Binder variants against FtsE

The target was the bacterial cell division ATP-binding protein FtsE.

Target sequence: MDNLPVLVLKSISKKYQHANEEIEVFKKIDLEVYPGDLIAIVGPSGVGKTTLLNLMGTLDQPTNGEVYFLGKKIDYKQEEHILETRKRIGFVFQLHHLLPEFTVLENVILPGLIANLTIEECMQRAEVLLQKLRIFHRKHHKPSSLSGGERQRAAIARALFLNPVLVLADEPTGNLDPASAEEVIDAFLTLNQDFNTAVVMVTHNWDLAKRMKKIFLLKNGFLVKWEKETLK

Starting binder sequence: RMKEFKELIDKLEKLEKEFKEIGDKENELIVMFFKMDLILYYLKNKDKGEVDEDLFKEAQRAVKKLEEILEEKR

Every structure and outcome reported here came from a model's prediction, and none was measured in an experiment.

Design 1. The first change to the starting binder was M32Y, in helix 2, where the methionine had only grazed target L59. As a result of M32Y, predicted affinity toward the target was lost to a degree. The variant could not be placed on the target with confidence, so there were no tyrosine contacts to interpret. A rigid ring may have been harder to accommodate than a flexible methionine at this edge of the interface. The starting binder remained the parent sequence.

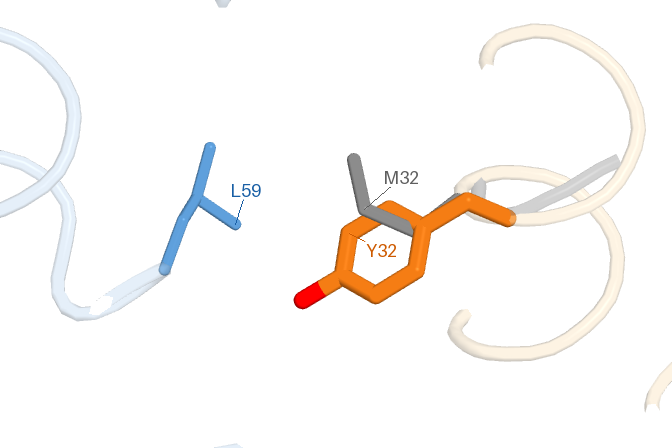
Binder change M32Y beside target L59, with the old side chain in gray, the new one in orange and the target residue in blue. Throughout, dashed lines are the polar contacts of just the one model drawn; a bond that most other predictions lack is treated as absent in the text.

Design 2. R61V replaced an arginine in binder helix 3 that had rested against target E101 and F102, forming a salt bridge with E101 and a hydrogen bond to its backbone. It had also lain near the like charge of target K142. It would seem that R61V left predicted affinity for the target lower. No reliable bound arrangement emerged. Valine is short and its side chain cannot form either polar interaction, which probably cost more than any relief from K142 was worth. The change was dropped.

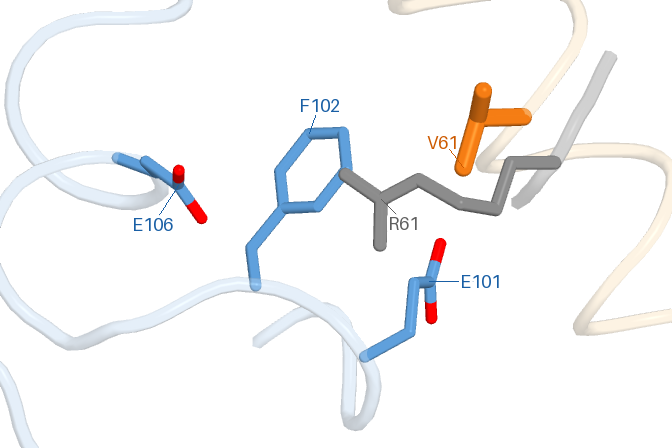
Binder change R61V with target E101, F102 and E106.

Design 3. N45L put leucine in place of an asparagine in binder helix 2 that had made only glancing contact with target N116. Versus the parent sequence, N45L was predicted to bind far worse. The model did not settle on a complex, and so faint an original contact hardly explained a loss this large. One possibility was that the site needed a polar amide, able to hydrogen-bond to N116 or to water. N45 was retained.

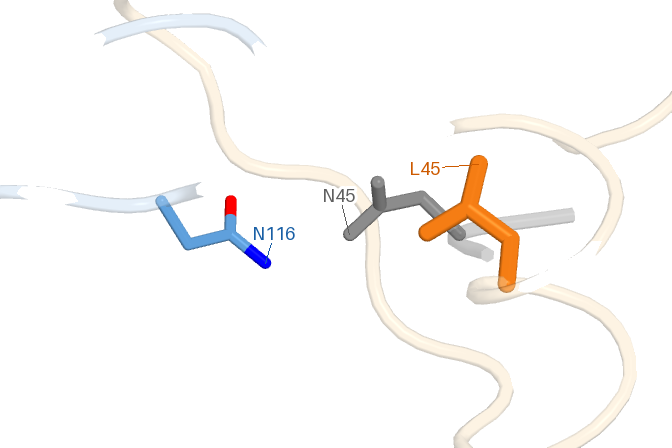
Binder change N45L beside target N116.

Design 4. L40Y altered a leucine in binder helix 2 that had lain against E84 and K87 on a target helix. With L40Y on the binder, computed affinity increased relative to the parent sequence. The tyrosine kept those neighbors and also reached target L83 and I114, while binder I39 lost its contact with L83. The larger ring probably covered more of this mixed surface, where nonpolar side chains sat beside charged ones that could suit a hydroxyl. The L40Y variant became the parent sequence.

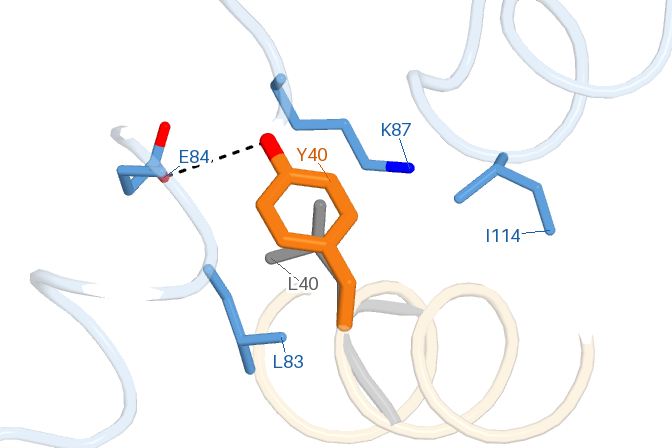
Binder change L40Y with target L83, E84, K87 and I114.

Design 5. F34R exchanged a phenylalanine in binder helix 2, which had been seated against target L99 and L110, for arginine. As a result of F34R, a great deal of predicted affinity toward the target was lost. No trustworthy model of the complex was obtained. The likely reason was that the change removed an aromatic ring from a hydrophobic patch and introduced a charge that leucines could not compensate. The parent sequence kept F34.

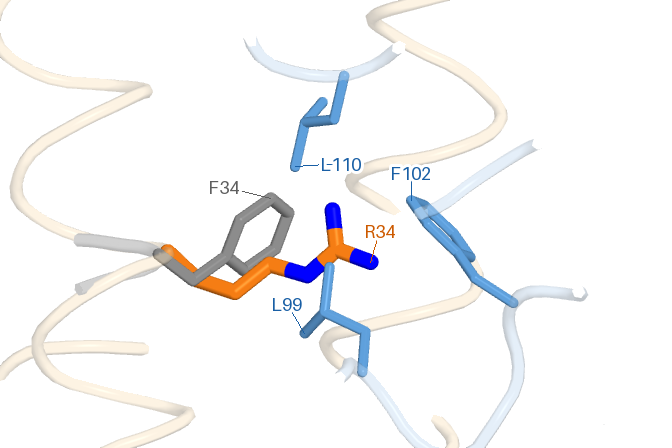
Binder change F34R, superimposed on the parent's pose, with target L99, F102 and L110.

Design 6. D54I replaced an aspartate in binder helix 3 that had made no consistent contact with the target. It would seem that D54I left modelled affinity for the target much higher. The isoleucine met target I119, and elsewhere binder K44 gained a salt bridge with target E80. A branched nonpolar side chain appeared to extend the interface onto hydrophobic surface that aspartate had left unused, although the new salt bridge may also have contributed. D54I joined L40Y in the parent sequence.

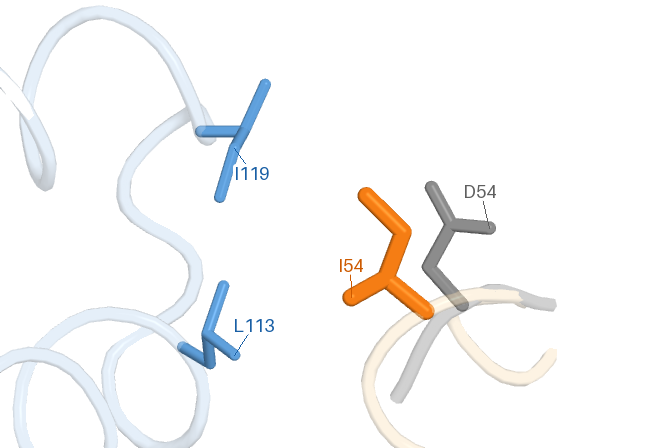
Binder change D54I with target L113 and I119.

Design 7. K44G removed the side chain of a lysine in binder helix 2 that had formed salt bridges with target E80 and E84. Versus the parent sequence, K44G was expected to bind worse. The glycine had no lasting contact with the target. Loss of the positive charge opposite these glutamates was the simplest explanation, and glycine may also have loosened the helix. The change was not carried forward.

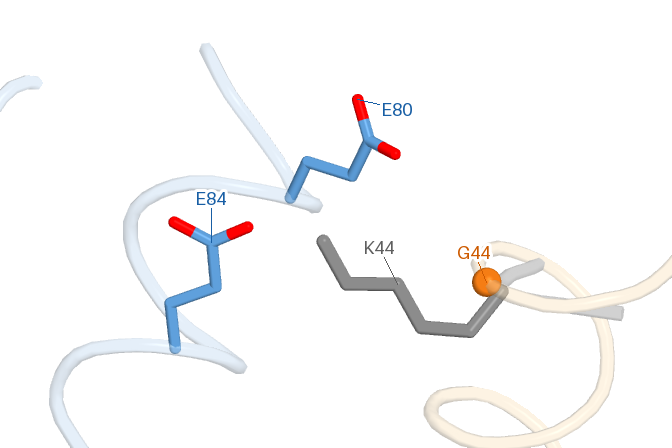
Binder change K44G with target E80 and E84.

Design 8. L29F substituted phenylalanine for a leucine in binder helix 2 that had touched target F93 and H97. With L29F on the binder, predicted affinity roughly matched that of the parent sequence. The ring stayed against H97 but no longer met F93. The position seemed to accept either hydrophobic residue, with no benefit from extra bulk. The parent sequence kept L29.

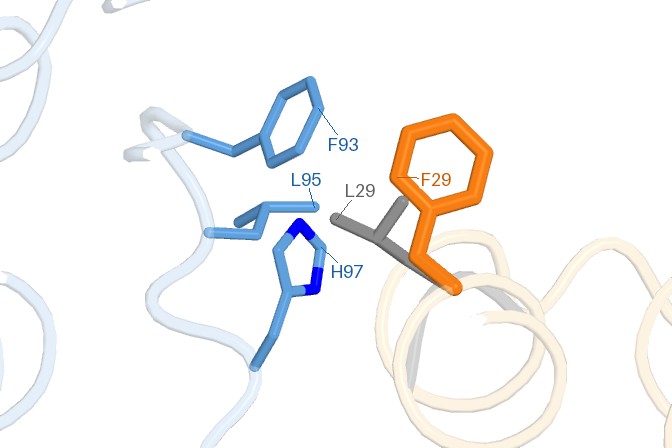
Binder change L29F with target F93, L95 and H97.

Design 9. D37L changed an aspartate in binder helix 2 that had formed a salt bridge with target K87 and leaned against target I114. As a result of D37L, much of the computed affinity toward the target was lost. The variant's placement on the target was uncertain. Leucine might have suited I114, but it offered nothing to the charge of K87, which suggested that the ion pair mattered more here than nonpolar contact. D37 stayed.

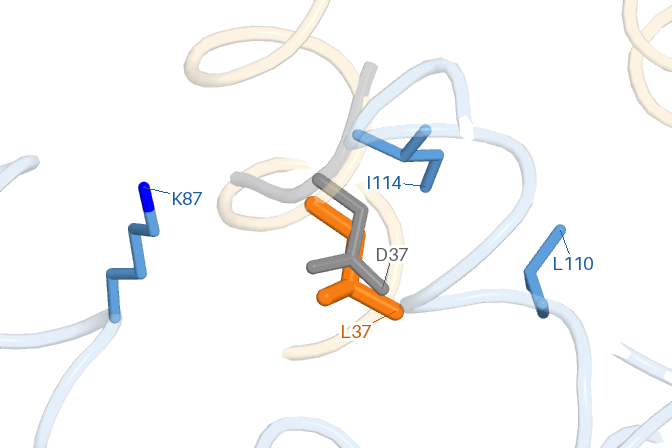
Binder change D37L with target K87, L110 and I114.

Design 10. K65R swapped one basic residue for another in binder helix 3, where the lysine had lain alongside target E101. It would seem that K65R left predicted affinity for the target about where it was. The arginine made the same contact with E101 and added no salt bridge. The long, positively charged side chains were apparently interchangeable here, and the parent sequence was unchanged.

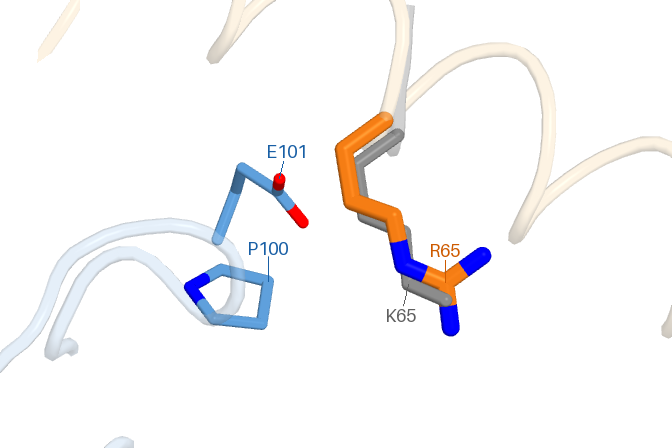
Binder change K65R with target P100 and E101.

Design 11. F33Y added a hydroxyl to a ring in binder helix 2 that had nestled among target L59, F91, F93 and H97. Versus the parent sequence, F33Y bound worse in the prediction. The tyrosine still touched L59, F93 and H97, but contact with F91 was gone. This largely hydrophobic pocket probably lacked the room or a hydrogen-bonding partner for a polar group at the tip of the ring. The change was set aside.

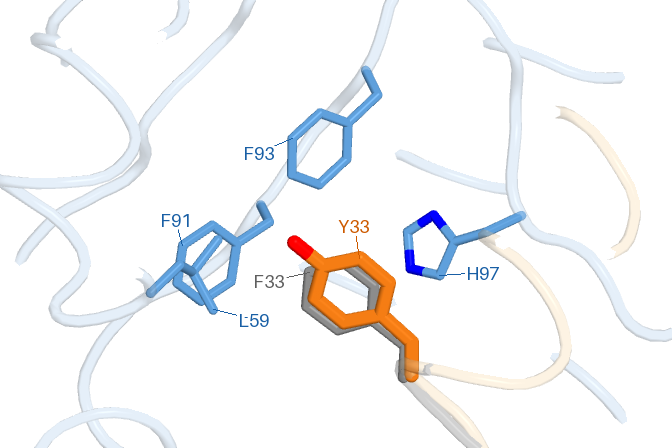
Binder change F33Y with target L59, F91, F93 and H97.

Design 12. D37N put a neutral amide in place of the binder helix 2 aspartate that had paired with target K87 and touched target I114. With D37N on the binder, modelled affinity decreased sharply relative to the parent sequence. No dependable bound structure resulted. Asparagine is polar and nearly the shape of aspartate, yet like leucine it brought a large loss. Together, these variants pointed to the negative charge as the property that mattered opposite K87. D37 was again retained.

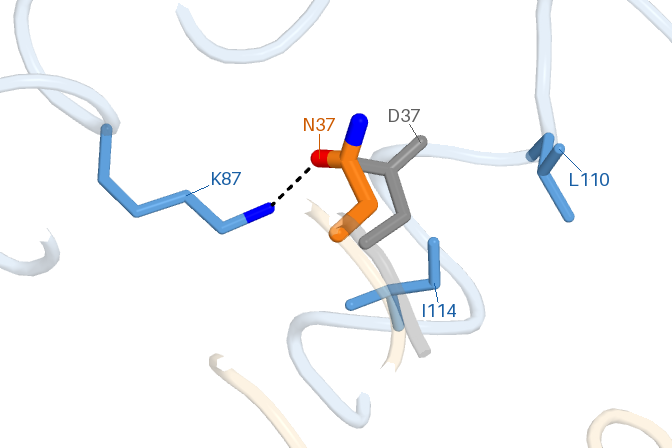
Binder change D37N with target K87, L110 and I114.

Design 13. D52A shortened an aspartate in the loop between binder helices 2 and 3 that had no regular partner on the target. As a result of D52A, predicted affinity toward the target was lost by a wide margin. The complex could not be modelled with confidence, and interface contacts did not explain the result. Aspartates just ahead of a helix often cap it, so D52 may have helped hold the binder's own fold. The parent sequence stood.

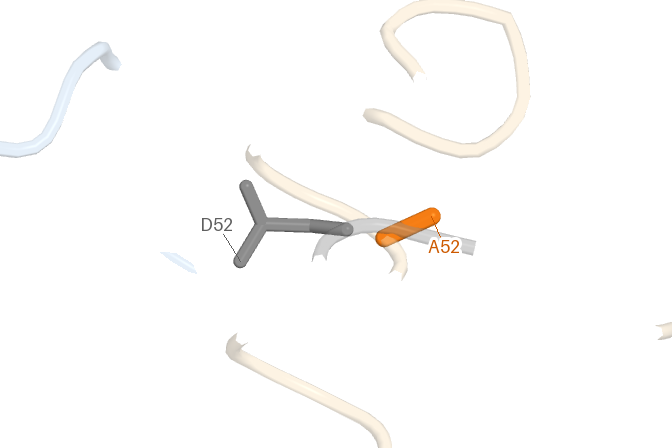
Binder change D52A, superimposed on the parent's pose, with no target residue near enough to be drawn.

Design 14. M36Y replaced a methionine in binder helix 2 that had contacted target L59 and R86 in the parent sequence. It would seem that M36Y left expected affinity for the target essentially where it was. The tyrosine kept R86 and traded L59 for target L83, and binder I39 regained its own contact with L83. The gains and losses plausibly offset each other. M36 was kept.

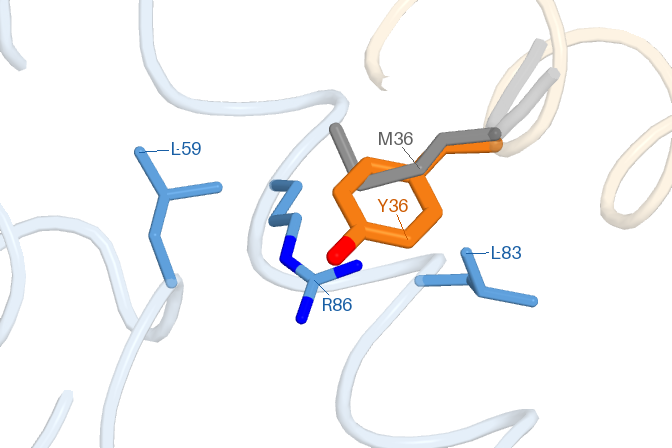
Binder change M36Y with target L59, L83 and R86.

Design 15. R61E reversed a charge in binder helix 3. In the current parent sequence, the arginine had lain against target E101 and F102, donated a hydrogen bond to the E101 backbone and formed a salt bridge with target E106. Versus the parent sequence, R61E was predicted to bind worse. The glutamate held no stable contact with the target. Repulsion from the acidic patch was possible, but neutral valine had also fared worse, so the common cause was more likely the loss of arginine's interactions. R61 remained.

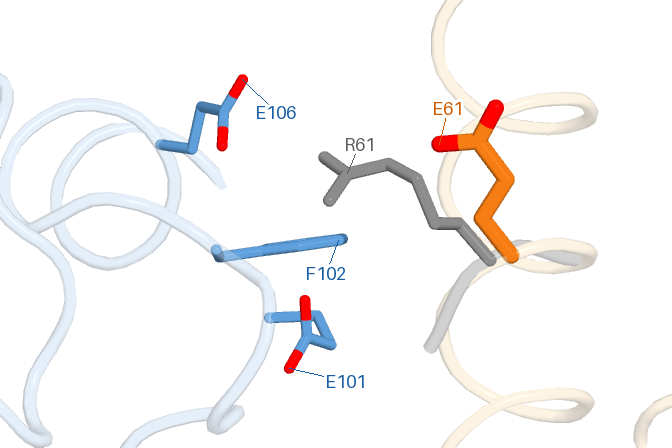
Binder change R61E with target E101, F102 and E106.

Design 16. E58M changed a glutamate in binder helix 3 that had rested on target F102, close to the like charge of target E106. With E58M on the binder, computed affinity increased relative to the parent sequence. The methionine preserved the F102 contact and also fitted against target E106 and L113. It probably both relieved charge repulsion and added nonpolar contact, though this design could not separate those effects. The change was carried forward.

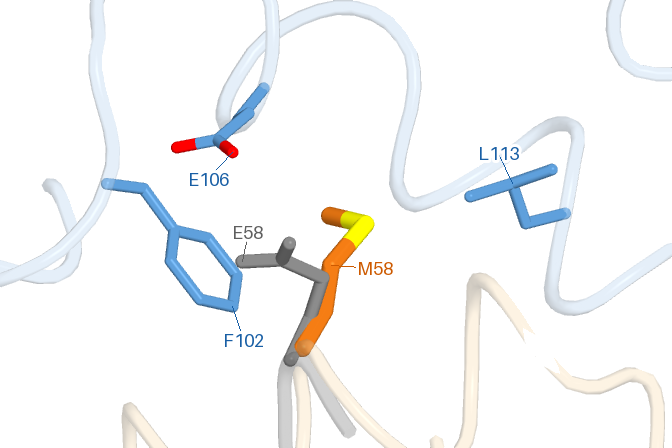
Binder change E58M with target F102, E106 and L113.

The best design overall combined L40Y, D54I and E58M. It was predicted to bind far better than the starting binder, and its interface was modelled with confidence. In that model, binder Y40 also hydrogen-bonded to target E84, and binder N45 to target N116. Binder R61 formed salt bridges with target E101 and E106, while binder K44 paired with target E84 but no longer with E80.

Final binder sequence: RMKEFKELIDKLEKLEKEFKEIGDKENELIVMFFKMDLIYYYLKNKDKGEVDEILFKMAQRAVKKLEEILEEKR

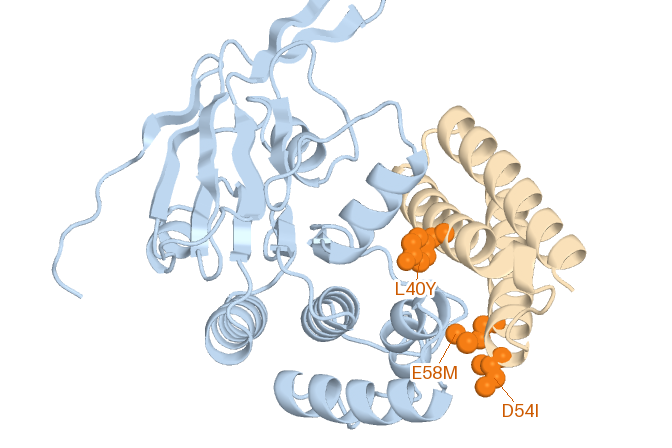
The whole final complex, with the target in pale blue, the binder in pale orange and the side chains that differ from the start as orange spheres.

Against FtsE, the predictions favored a binder that presented hydrophobic side chains from helices 2 and 3, interspersed with charges matched to the target. On binder helix 2, they favored phenylalanine at 33 for the target pocket of L59, F91, F93 and H97, and phenylalanine at 34 for target L99 and L110. Tyrosine was preferred to leucine at 40, where it spanned target L83, E84, K87 and I114. On binder helix 3, nonpolar residues were preferred to acidic ones at 54 and 58, with isoleucine reaching target I119 and methionine lying across target F102, E106 and L113.

The favored polar residues on the binder were a negative D37 opposite target K87, a positive K44 opposite target E84, R61 at the acidic patch of target E101 and E106, and the N45 amide beside target N116. The predictions also favored keeping D52 in the binder loop, although it did not engage the target. Binder positions 29, 36 and 65 tolerated the replacements tried, without benefit.

The changes most worth avoiding, by predicted cost, were neutralizing binder D37, putting arginine in place of F34, and making N45 or D52 nonpolar. Tyrosine at binder position 32 or 33, and loss of the basic side chain at 44 or 61, were also disfavored.